# Redesigning a minibinder against a LuxR-type helix-turn-helix protein

The target was an HTH luxR-type domain-containing protein from Streptosporangiales.

Target sequence: MRVDDPTRMGLSKREAEVMELIATGHSNGEIAQRLFLSEKTVKNHVNRIYAKLGVESRDTAIGRWLGTTRSDDA

Starting minibinder: SENLSEAEKEKVRKEIQKDAAAFLKAARKAKTPEEAINLFKKFMDDGVDKYKGSDVKLSILDSMEDEFDDKMLEIVKKLLAQ

The predicted pose of the binder on its target:
């Protein structure tokens, strides 16, 4: 078992960083401030993340992301 | 494959390097951290707009983002030390 993010899901290093911030409850605006990006650029990362995870919503993305590293409780 | 030849990908990388050089030239003249950060934001926004519609080109921009973010932060650090 690795401590690393599962970047083998096709996420870039930056996309994995953004997804971790999403999963820990940060808004796009807060992510933008933390990474010194505009919300436009963050939304681009988020859209690419959703496409790679095969999801259409933030809540589903978080569930899919958390499910890749532990057993599913549902 | 990503719908782009290696030559086409290299052309995109050179385009991004050229845009980044212009951003860095302006950012090194910045008088405040906010000015340098806003120039970086504009560089990235312009790139996203330019390559909108091409997942491959956006992926190239994304792969190069960390390098230019680091250079922007170096400039910001120097301004904060003044």
């Amino acid at each position: 078992m690795r401590v690393d993010d599962p970047t083998r899901m096709g996420l870039s290093k930056r996309e994995a960083e953004v997804m971790e911030l999403i999963a820990t409850g940060h808004s796009n605006g807060e992510i933008a401030q933390r990474l010194f990006l505009s919300e436009k650029t963050v939304k681009n990362h988020v859209n690419r993340i959703y496409a790679k995870l095969g999801v259409e919503s933030r809540d589903t993305a978080i569930g899919r992301w958390l499910g890749t590293t532990r057993s599913d409780d549902a | 494959s990503e719908n782009l030849s290696e030559a086409e990908k290299e052309k995109v990388r050179k385009e991004i390097q050229k845009d980044a050089a212009a951003f860095l030239k302006a950012a090194r003249k910045a008088k405040t951290p906010e000015e340098a950060i806003n120039l970086f934001k504009k560089f990235m926004d312009d790139g996203v707009d330019k390559y909108k519609g091409s997942d491959v080109k956006l992926s190239i921009l994304d792969s190069m983002e960390d390098e230019f973010d680091d250079k922007m932060l170096e400039i910001v650090k120097k301004l904060l030390a003044q």

Every structure and change in binding here was computed rather than measured, by a model judging predicted interfaces.

## M44Y

Our first mutant, M44Y, underperformed the starting design in silico. The methionine, on binder helix 2, had rested against target T41. With tyrosine, the model could not place the binder reliably, perhaps because a rigid ring fitted poorly there.

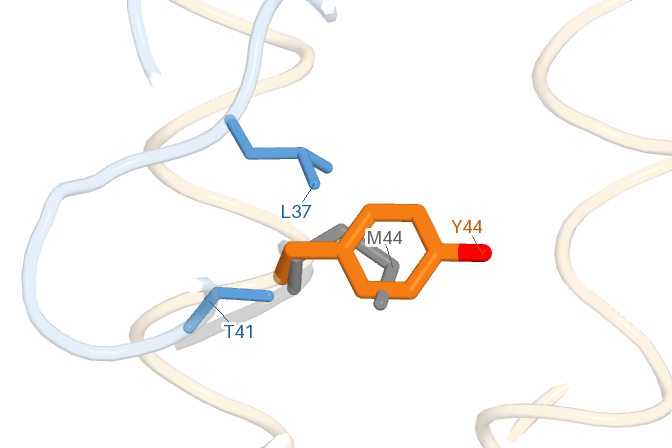
M44Y beside target L37 and T41, with the old side chain gray, the new one orange and target residues blue. Throughout, dashed lines are the polar contacts of just the one model drawn; the text goes by what most predictions agree on, which may be fewer bonds.

## F40D

F40D was expected to reduce affinity. This helix 2 phenylalanine had packed against target L37, and the mutant had no dependable binding mode. A charged aspartate was probably a poor partner for that greasy leucine.

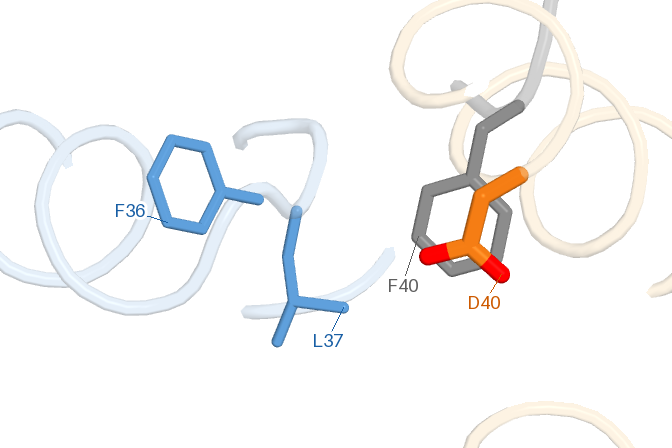
F40D with target F36 and L37.

## K41V+L58Y

K41V+L58Y underperformed in silico. Binder K41, on helix 2, had lain against target F36 and L37, while L58, on helix 3, only grazed target N44 and R48. The new complex was uncertain, and we could not separate the two effects.

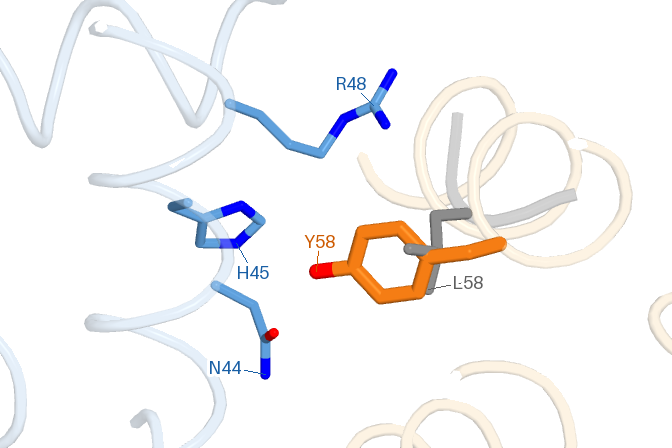
L58Y near target N44, H45 and R48.

## K41M

K41M was expected to reduce affinity sharply. Methionine might seem a fair substitute for lysine's hydrocarbon stem against target F36 and L37, yet no convincing complex emerged. The charge may have mattered, though the contacts did not show why.

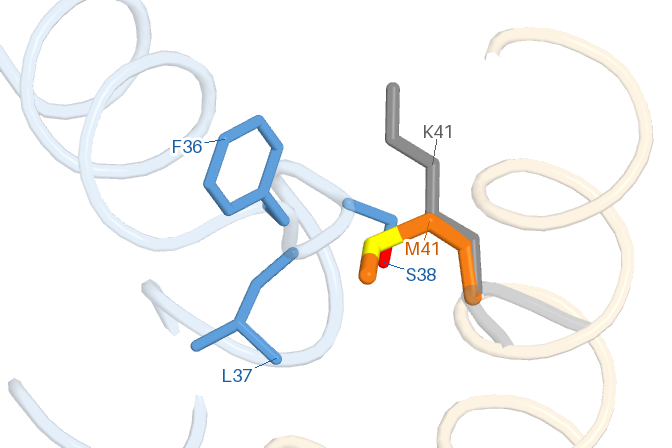
K41M laid onto the earlier design's pose, beside target F36, L37 and S38.

## D66Y

D66Y left predicted affinity about unchanged. On helix 3, it traded a salt bridge with target R14 for packing against target K13 and R14 and a hydrogen bond to E17. Gains and losses apparently balanced, and the starting design remained our reference.

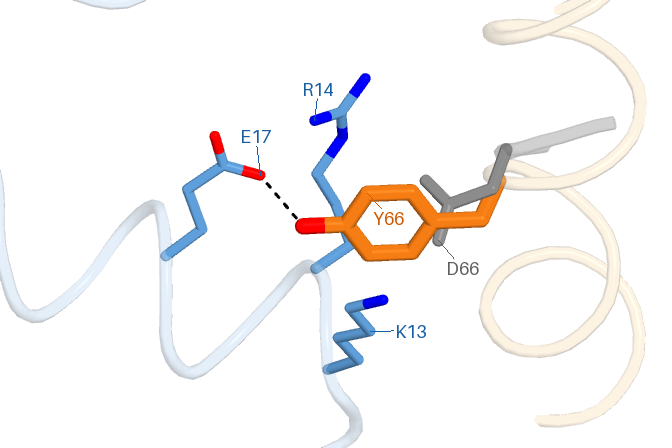
D66Y with target K13, R14 and E17.

## D62S

D62S outperformed the reference in silico. The helix 3 aspartate had touched target H45 but sat near another negative charge, target E15. Serine hydrogen-bonded to both, plausibly turning repulsion into attraction. Binder L58 also settled against target R48, and binder D66 added contacts with target R14. This mutant became the reference.

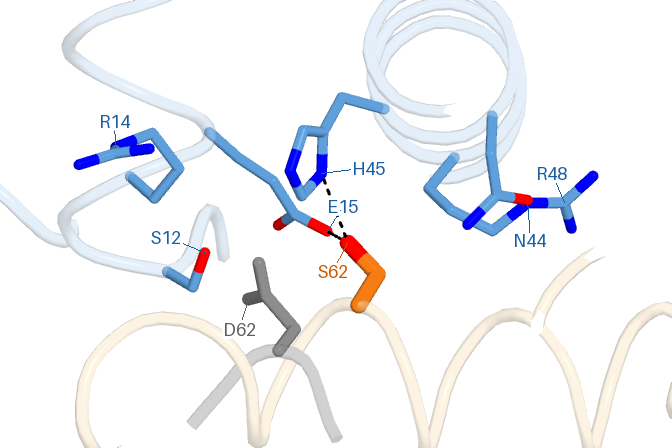
D62S among target residues including S12, E15 and H45.

## M44L+S59Q

M44L+S59Q underperformed badly in silico. Binder M44 had packed against target T41, while S59, on helix 3, scarcely reached target R48 and K52. Branched leucine may have fitted poorly, but without a trustworthy structure or the single mutants, the cause stayed open.

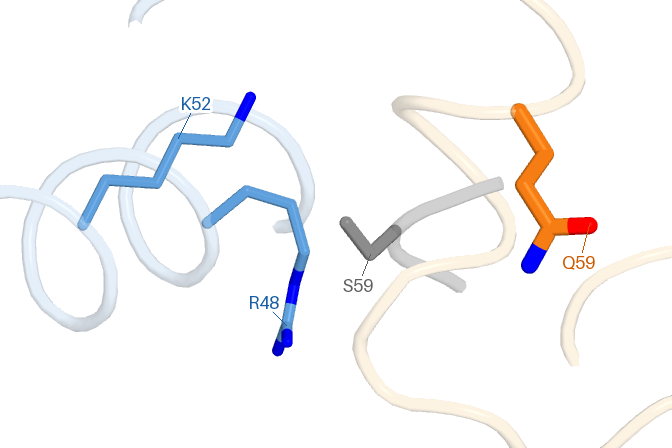
S59Q superimposed on the earlier design's pose, near target R48 and K52.

## D66N+D69Q

D66N+D69Q was expected to enhance affinity. Both helix 3 aspartates had contacted target R14. Binder N66 kept that packing but gave up backbone hydrogen bonds to target K13 and R14. Binder Q69 exchanged a salt bridge for hydrogen bonds to target R14 and the L35 backbone, while binder S62 switched from target E15 to S12.

Amides can donate hydrogen bonds as well as accept them, which may have suited this patch. The pair was carried forward together.

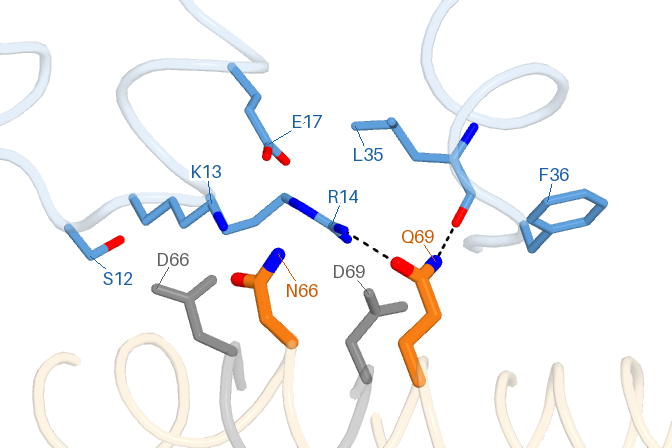
D66N+D69Q with target residues including K13, R14 and L35.

## S59A

S59A underperformed the reference in silico. The serine had brushed target R48 and K52, whereas alanine brushed only R48. Losing a polar hydroxyl beside two positive charges was a possible cost.

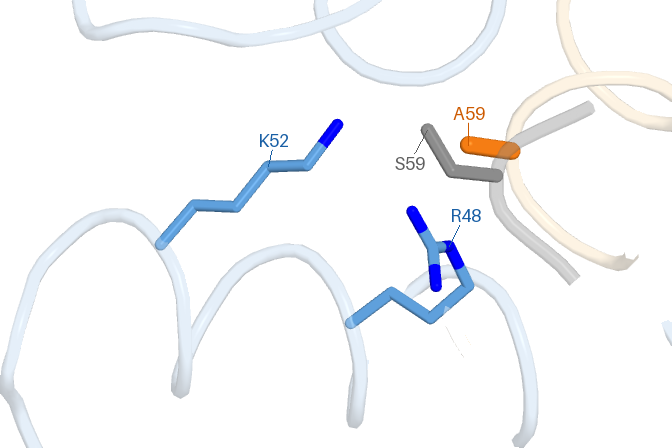
S59A near target R48 and K52.

## S59D

S59D was expected to enhance affinity. Where serine had hardly made contact, aspartate formed salt bridges with target R48 and K52. Those attractions presumably outweighed its closeness to the target's acidic E15, and D59 joined the reference.

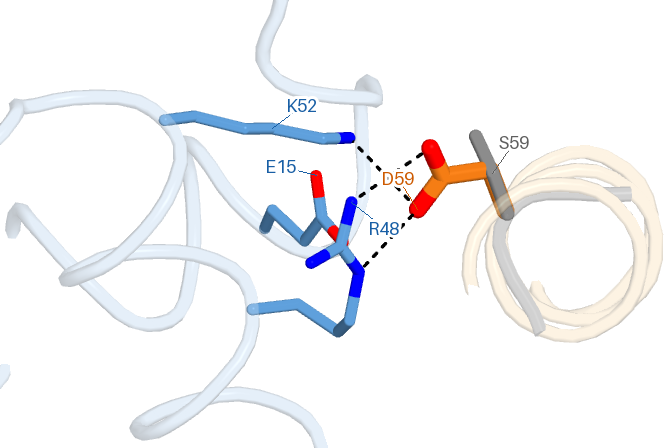
S59D with target E15, R48 and K52.

## K41V+E65R

In silico, K41V+E65R underperformed by a wide margin. Binder E65, on helix 3, had made a salt bridge with target R14 and a hydrogen bond to H45. Arginine could have repelled R14, and valine offered less reach toward target F36 and L37, but the mutant's placement was too uncertain to check either idea.

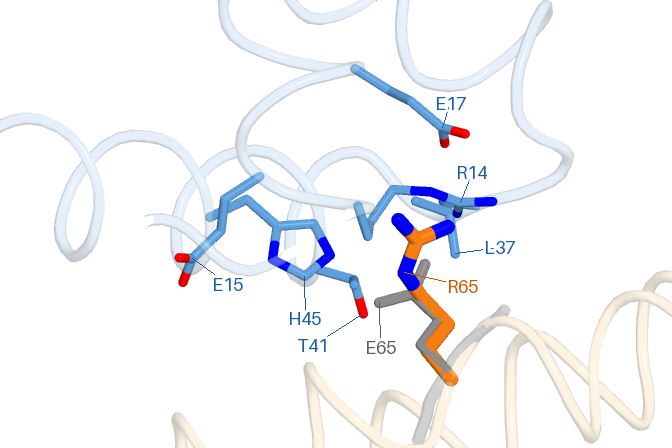
E65R laid onto the earlier design's pose, with target residues including R14, L37 and H45.

## S62H+Q69E

S62H+Q69E was expected to reduce affinity. Histidine gave up serine's hydrogen bond to target S12, instead bonding to target N44 and leaning on H45. Glutamate gained a salt bridge with target R14 and contact with F36, but lost the bond to the L35 backbone. The new contacts apparently did not repay the losses.

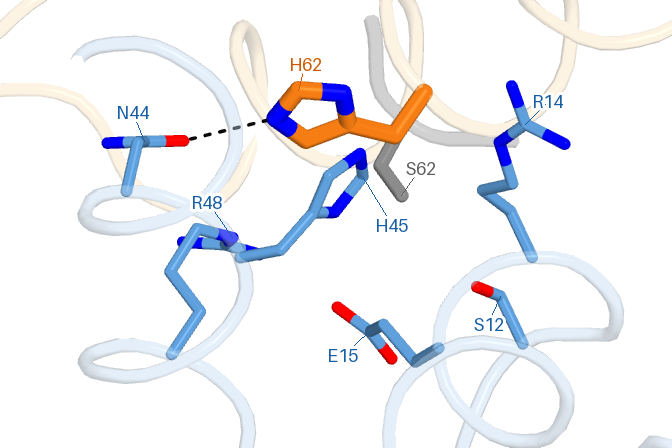
S62H among target residues including S12, N44 and H45.

## K41I+L58K

K41I+L58K heavily underperformed in silico, and the model found no reliable arrangement. Binder L58 had by now packed against target R48, so lysine may have brought like charges together. The mutant also lost binder K41 from beside target F36 and L37, leaving two suspects.

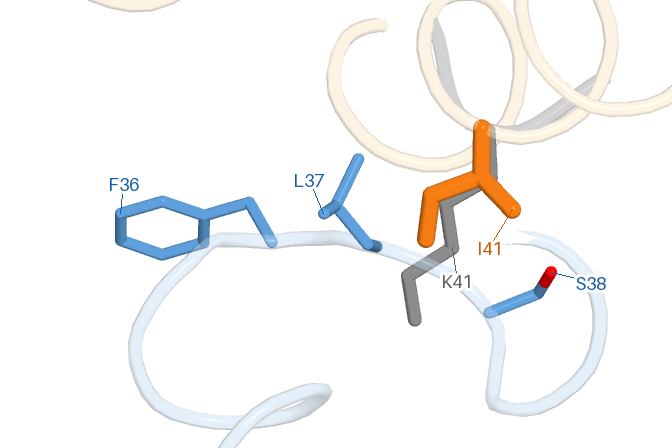
K41I overlaid on the earlier design's pose, beside target F36, L37 and S38.

## F68I+L80E

F68I+L80E outperformed in silico and became the reference. Neither helix 3 position touched the target consistently, before or after, and binder M72 lost its packing against target F36. The contacts did not explain the gain, although a shift in the binder's own packing was conceivable.

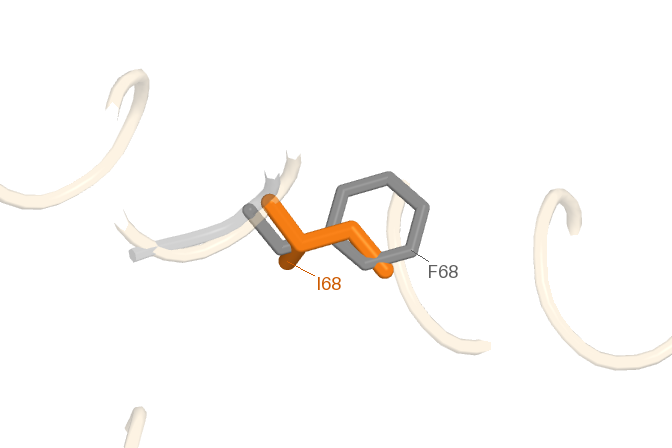
F68I, with no target residue close enough to draw.

## E65Y

E65Y was expected to reduce affinity greatly. Tyrosine lay against target R14 and L37, but the salt bridge to R14 and hydrogen bond to target H45 disappeared. Binder D55, L58 and N66 each lost a contact too. Aromatic packing seemed no substitute for the carboxylate.

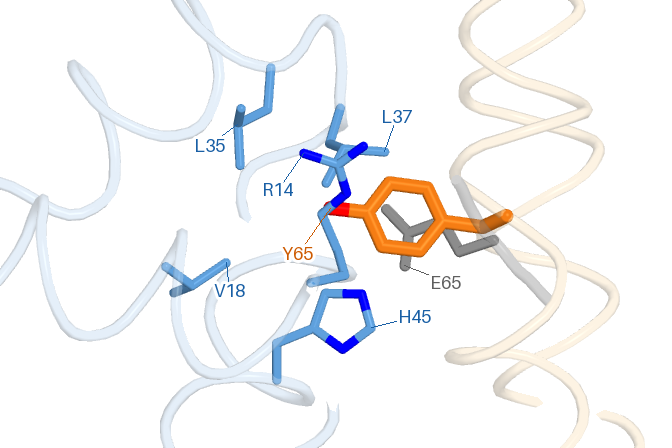
E65Y with target residues including R14, L37 and H45.

## M44Q+Q69A

M44Q+Q69A underperformed severely in silico. Binder Q44 still touched target T41 and also reached L37, but A69 lost the hydrogen bonds to target R14 and the L35 backbone. Binder M72 regained target F36, while binder L58 lost target N44. The missing bonds, a polar amide beside leucine, or both could have been responsible.

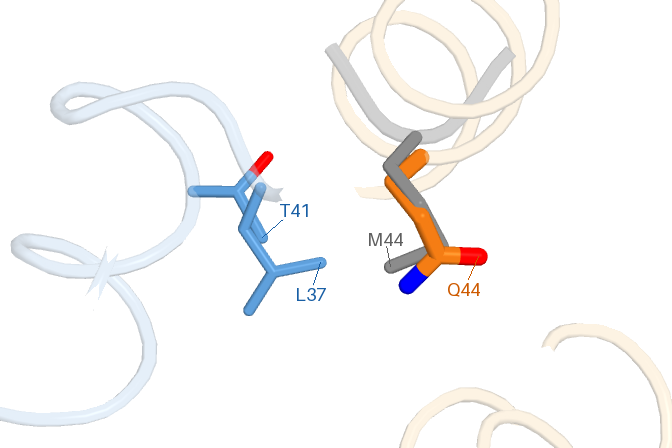
M44Q beside target L37 and T41.

## D49T+S62K

D49T+S62K was expected to reduce affinity steeply, and gave no credible complex. Binder D49, on helix 2, had formed a salt bridge with target K40, and binder S62 had bonded to target S12. Threonine lacked the charge for that bridge, and lysine may have crowded the serine's site.

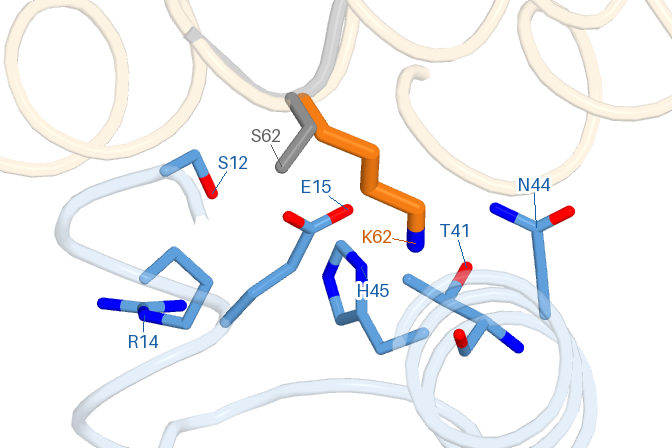
S62K laid onto the earlier design's pose, with target residues including S12, R14 and E15.

## D59A

D59A strongly underperformed the reference in silico. Alanine removed the like-charge pairing with target E15, but also the salt bridges to target R48 and K52. That supported our reading that the bridges were worth more than the repulsion cost.

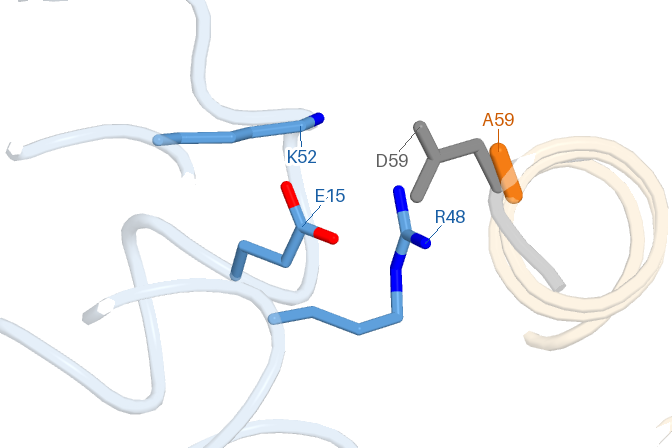
D59A with target E15, R48 and K52.

## The final design and what this target wants

The best design carried S59D+D62S+D66N+F68I+D69Q+L80E. It far outperformed the start in silico, with a confidently predicted interface.

Final sequence: SENLSEAEKEKVRKEIQKDAAAFLKAARKAKTPEEAINLFKKFMDDGVDKYKGSDVKLDILSSMENEIQDKMLEIVKKLEAQ

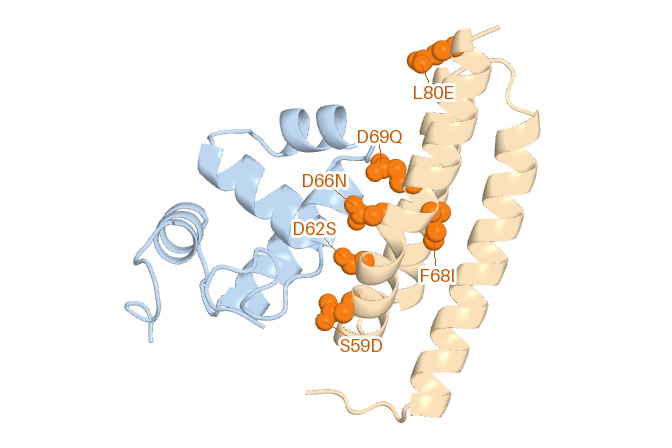
The final complex, with the target pale blue, the binder pale orange and side chains that differ from the start as orange spheres.

So what did the predictions favor? On binder helix 2, they favored the original face. I37, F40 and K41 covered target F36 and L37, and binder M44 met target T41. Binder D45, never varied, hydrogen-bonded to target S38 and T41, while binder D49 paired with target K40.

On helix 3, they favored acids at 59, facing target R48 and K52, and at 65, facing target R14 and H45. Small, neutral serine suited position 62, near target S12 and E15, and amides at 66 and 69 worked as a pair around target R14. Binder I68 and E80 helped jointly, without steady target contact.

The predictions argued against tyrosine at binder positions 44 or 65, aspartate at 40 or 62, and alanine at 59. Every mutant lacking binder K41 also fared worse, so they favored leaving that lysine alone.